# An antibody Fv at the loop and helices of a DUF4274 protein

A lysine stands where a loop gives way to a helix in the DUF4274 domain-containing protein from Erysipelotrichaceae, and it marks the middle of the site addressed here by an antibody Fv. All structures and binding effects below are computed predictions, and none is an experimental observation.

Target sequence: MTYEDMQKQIDQYNWDDVFEFVKNLLNEPLCDLALAIKIFYLGDGYGFLINGNSCQNAWNTLMQKLYQDILAGKYKNNHPYEIPLTKVQVYKMKKMNIPPVFYEGYEGD

Starting design: VH: QVQLVESGGGVVQPGRSLRLSCAASGFTFSDDDMHWVRQAPGKGLEWVALILNNGRFQYYSDSVKGRFTISRDNSKNTLYLQLKSLRPDDTAVYYCVGLDVYEDSYYLDHWGQGTLVTVSS VL: DIQMTQSPSSLSASIGDRVTITCRASRHIGNFLNWYQHKPGRAPKLLIYEASNLEAGVPSRFSGSGSGTDFTFTISSLQPEDFATYYCQQGNSARLAFGGGTKVDIK

Predicted structure:
């Protein structure tokens, strides 16, 4: 599966569906930090980070795993990417001490 | 000084299209996330759309999603709103709004004076 | 989307009165709520950000309080220039929401 195929598939994914497809994309060898961050925000990663979460469900389990994998450096900076957040949202994340990887982006080499 | 000047409003029939423009000056336009906010006659403020500072991400209220398109040209310091399939309840003054956070501490917003769109048969 | 319920929709008051306006969010928004003043023919003006912080140049008679879902805006002693419509606005998400507004009229 090419990187472009993965991008198309996640753009078309219905987040009301089961998460096995998303888990499989996140485990693809070509899945880099750009794609992992894209997936995180398409799945409402901002809501996960800001609102806290007391519910244990499949969505929360996926997002917690993805959050930890991003922090642990599982994904490499192979493509430039921008963060789909407003300045106000970034300001809130900074106030909450959210790790910078979630709002800095990557312009490439 | 900071200025946002909307234009392109007018009277149109239902089902027609308009394109609104917002000319920005007095600040670094490419730094601001930009919104459209509208106010129907006798009603409150309603958020319409958002485009991020780099122009690559757009968000829409449910009332306009699929009918309106927000865009920007940072080289011309101009924000746009394409209004399609207009309905009488789209009648409103449309405001261009820029939002920023000064020194990671304070909200800073800029509002235009608005342009009137009237949709009537 | 987050719905903002603002009350009252209007009120009549005299100069010197204490005015109180409330706003309720449909879900928890922390303290990320702003208050705007809007006069006819003018752009809305930010008065209070993050629930309780006065914007620079805003008189101390304006105040805000609350967190989570319930917020209060107060004018301690109404002045002639304060007759306007007031809006709460949540900034917790990219998709902004305004309250329905409270028109403050002279009695």
């Amino acid at each position: 599966m090419t990187y472009e195929d993965m991008q198309k598939q996640i753009d078309q994914y219905n987040w009301d569906d089961v998460f096995e497809f998303v888990k499989n994309l996140l485990n693809e060898p070509l899945c880099d930090l750009a794609l992992a961050i894209k997936i995180f925000y398409l799945g409402d990663g901002y809501g996960f980070l800001i609102n806290g979460n007391s519910c244990q469900n499949a969505w929360n389990t996926l997002m917690q795993k993805l959050y930890q994998d991003i922090l642990a450096g599982k994904y490499k900076n192979n493509h430039p990417y921008e963060i789909p957040l407003t300045k106000v949202q970034v300001y809130k994340m900074k106030k909450m001490n959210i790790p910078p990887v979630f709002y800095e982006g990557y312009e490439g080499d | 000084q900071v200025q946002l000047v909307e234009s392109g409003g007018g009277v149109v029939q239902p089902g027609r299209s308009l394109r609104l423009s917002c000319a920005a000056s007095g600040f670094t336009f490419s730094d601001d996330d930009m919104h459209w906010v509208r106010q129907a006659p006798g009603k409150g403020l309603e958020w319409v759309a958002l485009i991020l500072n780099n122009g690559r991400f757009q968000y829409y209220s449910d009332s306009v999603k699929g009918r309106f398109t927000i865009s920007r040209d940072n080289s011309k310091n101009t924000l746009y709103l394409q209004l399609k399939s207009l309905r009488p309840d789209d009648t409103a003054v449309y405001y261009c709004v820029g939002l920023d956070v000064y020194e990671d501490s304070y909200y800073l917003d800029h509002w235009g004076q608005g342009t009137l769109v009237t949709v009537s048969s | 989307d987050i719905q903002m319920t603002q009350s009252p929709s209007s009120l009549s008051a005299s100069i010197g009165d204490r005015v109180t306006i409330t706003c309720r969010a449909s879900r928890h928004i922390g303290n990320f709520l702003n208050w705007y003043q809007h006069k006819p023919g003018r752009a809305p003006k930010l008065l209070i950000y993050e629930a309780s912080n006065l914007e620079a140049g805003v008189p101390s008679r304006f105040s805000g309080s609350g967190s989570g879902t319930d917020f209060t805006f107060t004018i301690s002693s109404l002045q002639p220039e304060d007759f306007a419509t007031y809006y709460c606005q949540q900034g917790n998400s990219a998709r902004l929401a305004f309250g329905g507004g409270t028109k403050v009229d002279i009695k």

Residues are numbered sequentially along each chain, not by an antibody scheme. Binder residues are labelled VH or VL, and all others belong to the target. The central lysine is Lys87. The loop runs from Glu82 to Thr86, the helix continues through Lys95, and a separate helical stretch contributes Tyr46, Ile50 and Asn51. Each round mutates the best design so far, the incumbent, and is judged against it.

## The VH binding loops

In round 1, threonine in place of VH Asp109 is likely a setback for predicted binding. This CDR-H3 aspartate has no stable contact with the target, yet the variant cannot be docked with confidence. The contacts offer no explanation, though the aspartate may help shape its own loop.

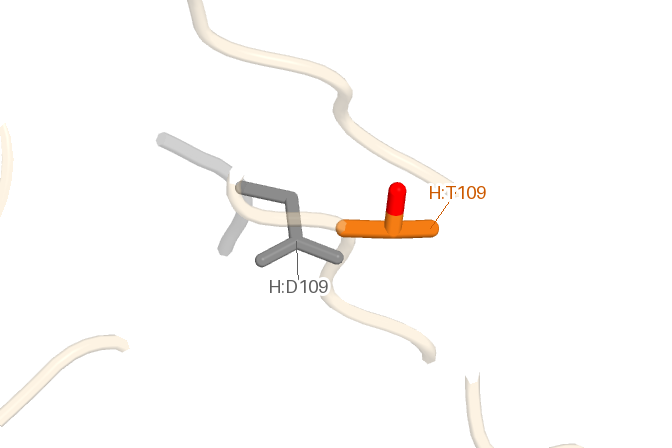
Threonine in place of VH Asp109, with no target residue near enough to draw; close-ups show the old side chain in gray, the new in orange and target residues in blue. Only one of the repeated predictions is pictured each time, with dashes for its possible hydrogen bonds; the discussion ignores those that don't recur across predictions.

In round 2, with glycine in place of VH Leu52, modelled binding is greatly reduced. The CDR-H2 leucine rests against Pro84, Leu85 and Thr86, and without it no reliable binding mode emerges. Glycine has no side chain, so it presumably leaves a hollow where nonpolar surfaces met.

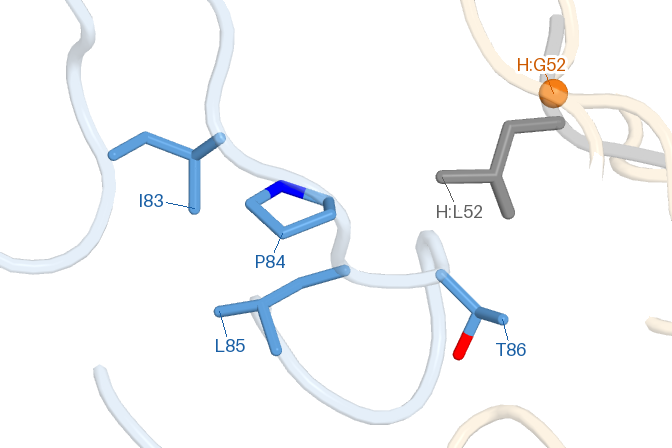
Glycine in place of VH Leu52, beside target Ile83, Pro84, Leu85 and Thr86.

In round 3, our model suggests that histidine in place of VH Asn53, together with glutamine in place of VL Glu55, enhances recognition. In CDR-H2 the asparagine only grazes Lys87, whereas the histidine packs against it, plausibly because a flat ring suits lysine's long carbon chain. VL position 55, in CDR-L2, has no stable contact either way. Neither mutation is tested alone, so the gain belongs to the pair, and both enter the incumbent.

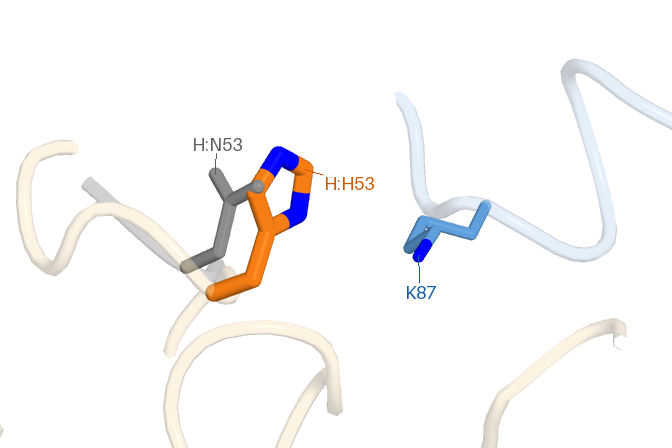
Histidine in place of VH Asn53, beside target Lys87.

In round 4, glycine in place of VH Ser105 is predicted to make little difference. The CDR-H3 serine has no persistent contact, and the glycine merely brushes Tyr91. The hydroxyl seems dispensable, but the incumbent keeps it.

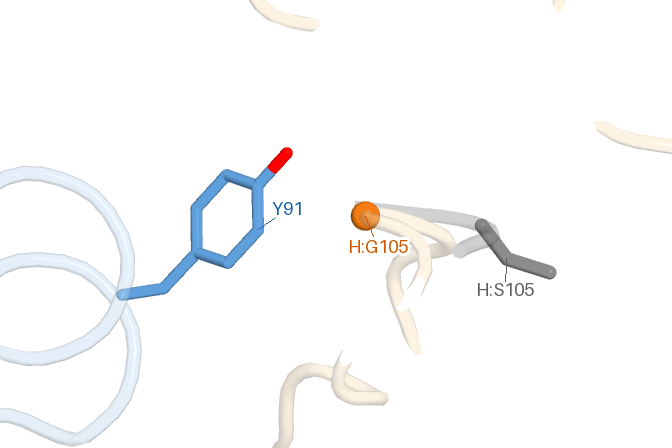
Glycine in place of VH Ser105, beside target Tyr91.

## Where the target's loop meets its helix

In round 5, with lysine in place of VH Leu50, binding is expected to fall sharply. This CDR-H2 leucine lies against Thr86, and the variant has no dependable placement on the target. Burying a charge is costly, and a positive one is probably especially unwelcome near a lysine-rich helix.

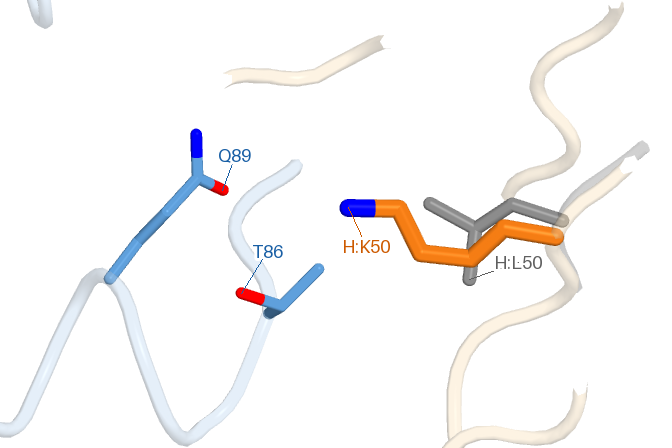
Lysine in place of VH Leu50, laid onto the earlier design's pose beside target Thr86 and Gln89.

In round 6, the model suggests that tyrosine in place of VH Asp33 severely hinders recognition. The CDR-H1 aspartate touches Thr86 and hydrogen-bonds to the backbone of Lys87, while the tyrosine variant yields no trustworthy complex. A small carboxylate is well suited to the exposed amides at the start of a helix, and a bulky ring probably both forfeits that bond and crowds the site.

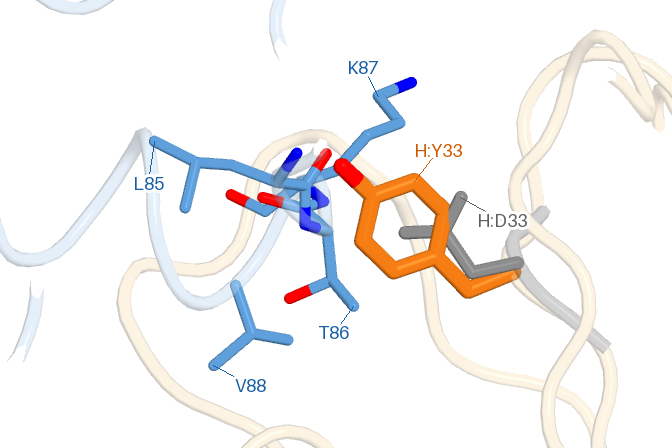
Tyrosine in place of VH Asp33, laid onto the earlier design's pose beside target Leu85, Thr86, Lys87 and Val88.

In round 7, asparagine in place of VH Leu52, with threonine in place of VL Ile29, is likely a major setback in predicted binding. The leucine covers Pro84 through Thr86, the CDR-L1 isoleucine only skims Asn51, and replacing both leaves the docking uncertain. Round 2 makes the leucine's loss the stronger suspect, but the two effects cannot be separated.

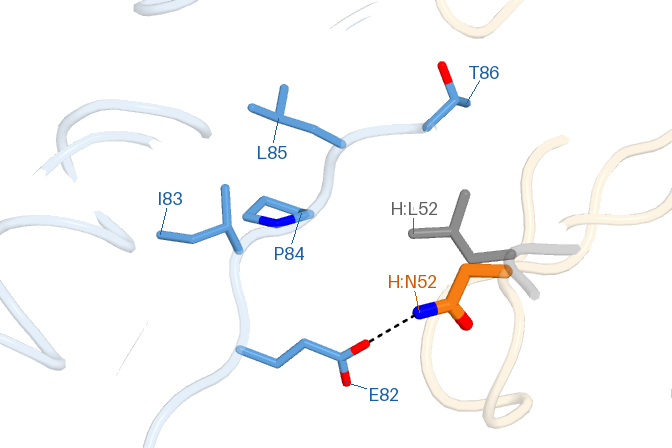
Asparagine in place of VH Leu52, beside the target loop from Glu82 to Thr86.

## CDR-H3 and the phenylalanine contacts

In round 8, with arginine in place of VH Glu103, modelled binding is reduced. The CDR-H3 glutamate has no steady partner, and the arginine barely reaches Tyr91. No lost contact explains the result, though reversing a charge near the target's lysines could be unfavorable at a distance.

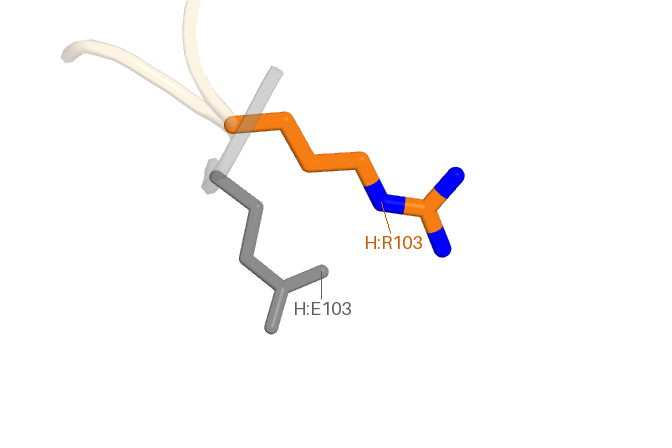
Arginine in place of VH Glu103, with no target residue near enough to draw.

In round 9, our model suggests that alanine in place of VH Phe57 strongly impairs recognition. The CDR-H2 ring lies against Glu82 and Pro84, and alanine holds neither. The hydrogen bond from VH Tyr59 to the Pro84 backbone also disappears. Aromatic rings pair well with proline, and this one may steady the loop for its neighbor.

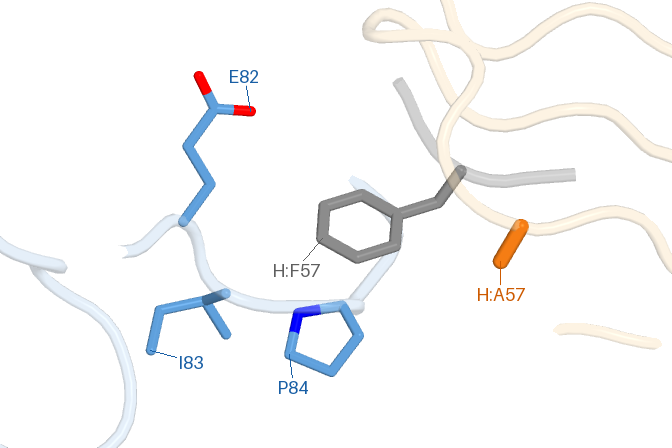
Alanine in place of VH Phe57, beside target Glu82, Ile83 and Pro84.

In round 10, glycine in place of VH Leu52, combined with leucine in place of VL Phe32, is predicted to be a large setback. The incumbent's leucine meets the target loop and its CDR-L1 phenylalanine meets Lys92, but the variant finds no convincing orientation. The glycine alone is already very damaging, so little can be learned about the VL mutation.

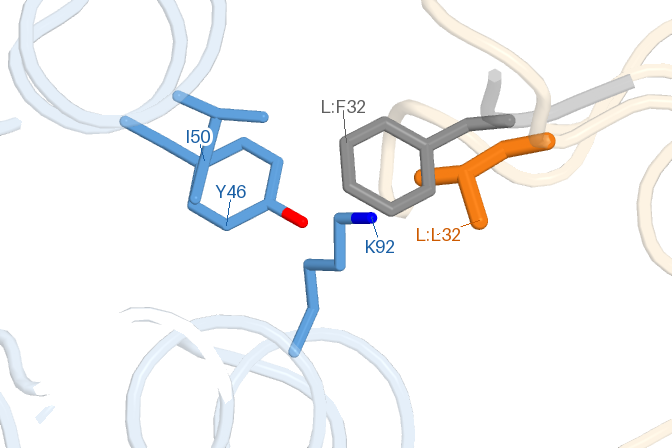
Leucine in place of VL Phe32, beside target Tyr46, Ile50 and Lys92.

## The VL face

In round 11, with aspartate in place of VL Asn92, predicted binding is enhanced. In the incumbent, this CDR-L3 asparagine makes only glancing contact with Tyr46, Ile50, Asn51 and Gln89. The aspartate packs against Lys92 and forms a salt bridge with it, and its backbone hydrogen-bonds to Tyr46, as the asparagine's does in the starting design. Since the two side chains are nearly the same shape, the added charge is the probable cause. The mutation joins the incumbent.

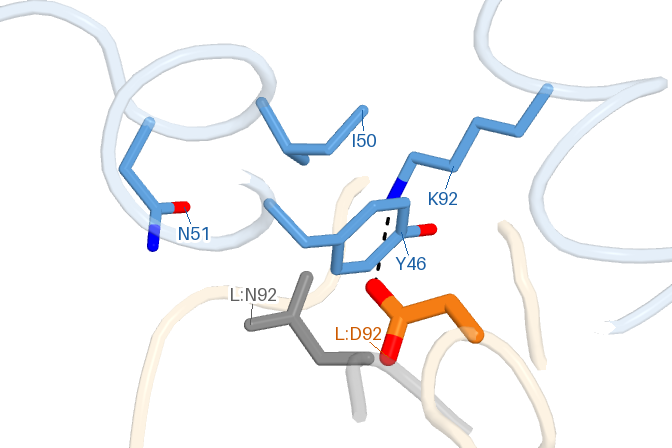
Aspartate in place of VL Asn92, beside target Tyr46, Ile50, Asn51 and Lys92.

In round 12, the model suggests that methionine in place of VL Phe32 hinders recognition. The ring now packs against both Tyr91 and Lys92, whereas methionine just brushes Val88. Packing of VH Val101 on Lys87 and of VH Asp104 on Lys94 is also lost. A flexible chain seems a poor substitute for a broad, rigid face against this helix.

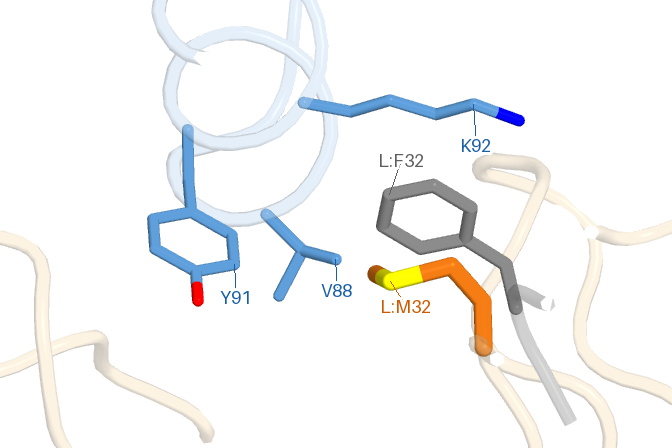
Methionine in place of VL Phe32, beside target Val88, Tyr91 and Lys92.

In round 13, aspartate in place of VL Asn31 is likely a wash for predicted binding. The CDR-L1 asparagine has no lasting contact, and the aspartate gains a salt bridge with Lys95. An exposed ion pair may barely repay the water it displaces. The incumbent is unchanged.

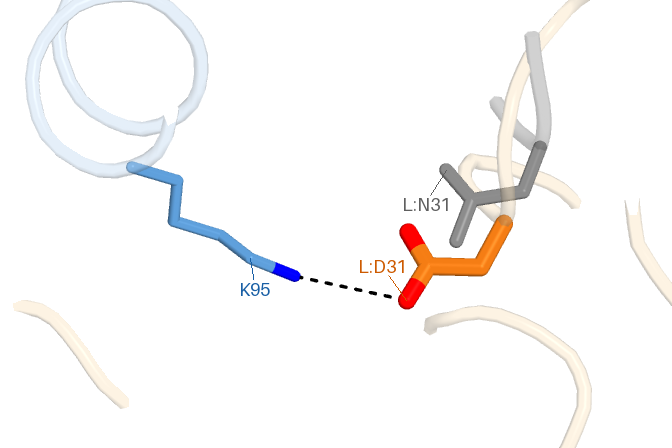
Aspartate in place of VL Asn31, beside target Lys95.

## VH packing along the helix and loop

In round 14, with isoleucine in place of VH Leu99, computed binding is enhanced. The CDR-H3 leucine has no regular contact, and the isoleucine touches Val88 only lightly. That hardly accounts for the gain, although branching nearer the backbone may stiffen the loop. The mutation is carried forward.

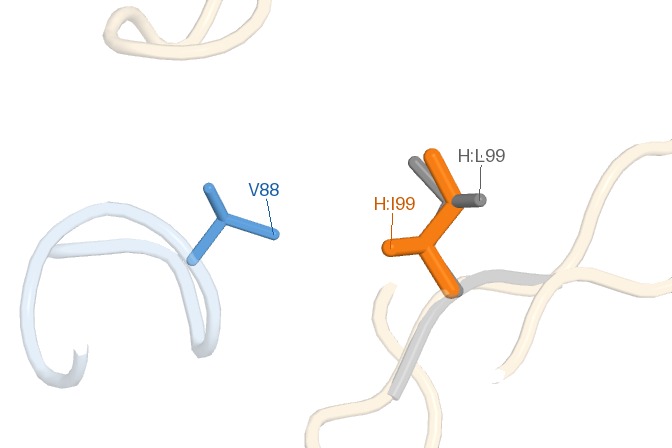
Isoleucine in place of VH Leu99, beside target Val88.

In round 15, our model suggests that leucine in place of VH Tyr59 weakens recognition. The CDR-H2 tyrosine hydrogen-bonds to the Pro84 backbone, which a leucine side chain cannot do, and the replacement keeps no stable contact. VH Leu50 regains packing against Thr86, apparently too little to compensate.

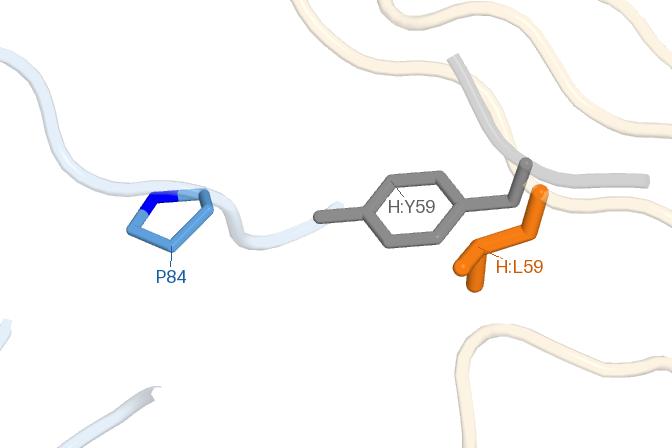
Leucine in place of VH Tyr59, beside target Pro84.

In round 16, proline in place of VH Leu52 is predicted to be a severe setback. Packing across Pro84, Leu85 and Thr86 shrinks to a faint touch on Leu85, and added contacts of VH Asp33 with Lys87 and VH Leu50 with Thr86 do not rescue it. Like glycine and asparagine, proline presumably lacks leucine's nonpolar reach, and it may also distort the backbone.

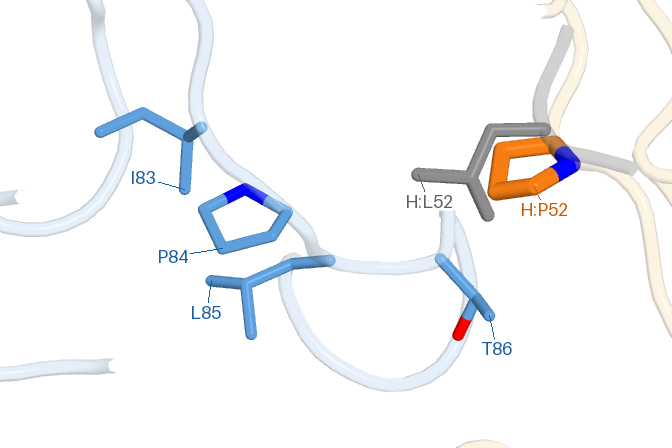
Proline in place of VH Leu52, beside target Ile83, Pro84, Leu85 and Thr86.

## The assembled interface

The best design is the incumbent from round 14, carrying VH His53, VH Ile99, VL Gln55 and VL Asp92. It is predicted to bind far better than the starting design, and its interface is modelled with confidence.

Final design: VH: QVQLVESGGGVVQPGRSLRLSCAASGFTFSDDDMHWVRQAPGKGLEWVALILHNGRFQYYSDSVKGRFTISRDNSKNTLYLQLKSLRPDDTAVYYCVGIDVYEDSYYLDHWGQGTLVTVSS VL: DIQMTQSPSSLSASIGDRVTITCRASRHIGNFLNWYQHKPGRAPKLLIYEASNLQAGVPSRFSGSGSGTDFTFTISSLQPEDFATYYCQQGDSARLAFGGGTKVDIK

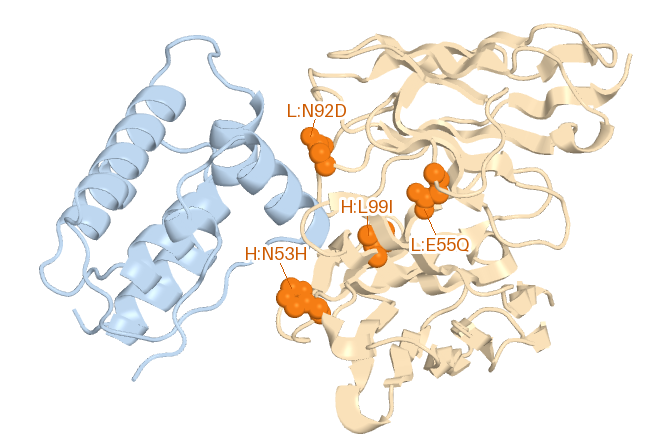
The final complex, with the target in pale blue, the binder in pale orange and side chains that differ from the start as orange spheres.

## What the target asks of a binder

Along the target's loop, the predictions favor a full-sized nonpolar side chain at VH Leu52, an aromatic ring at VH Phe57 and a hydrogen-bond donor at VH Tyr59, all converging on Pro84. VH Asn54 and VH Arg56 engage Glu82, though neither is varied here.

At the start of the helix, they favor the small acid VH Asp33 against the Lys87 backbone and an uncharged VH Leu50 nearby. VH His53 packs on the lysine's side chain, although its benefit is seen only alongside VL Gln55. Further along, they favor the ring of VL Phe32 against Tyr91 and Lys92, a carboxylate at VL Asp92 and, for less clear reasons, isoleucine at VH position 99. In the final model, VH Asp100, VH Asp104 and VL Glu50 pair with Lys87, Lys94 and Lys95, respectively, while VH Val101 and VH Tyr107 cover Val88.

The predictions argue against shrinking the side chains that cover the loop, adding bulk at VH position 33, or placing positive charge at VH positions 50 and 103. They also caution that an extra salt bridge need not help, and that a residue with no stable target contact, such as VH Asp109, is not necessarily free to change.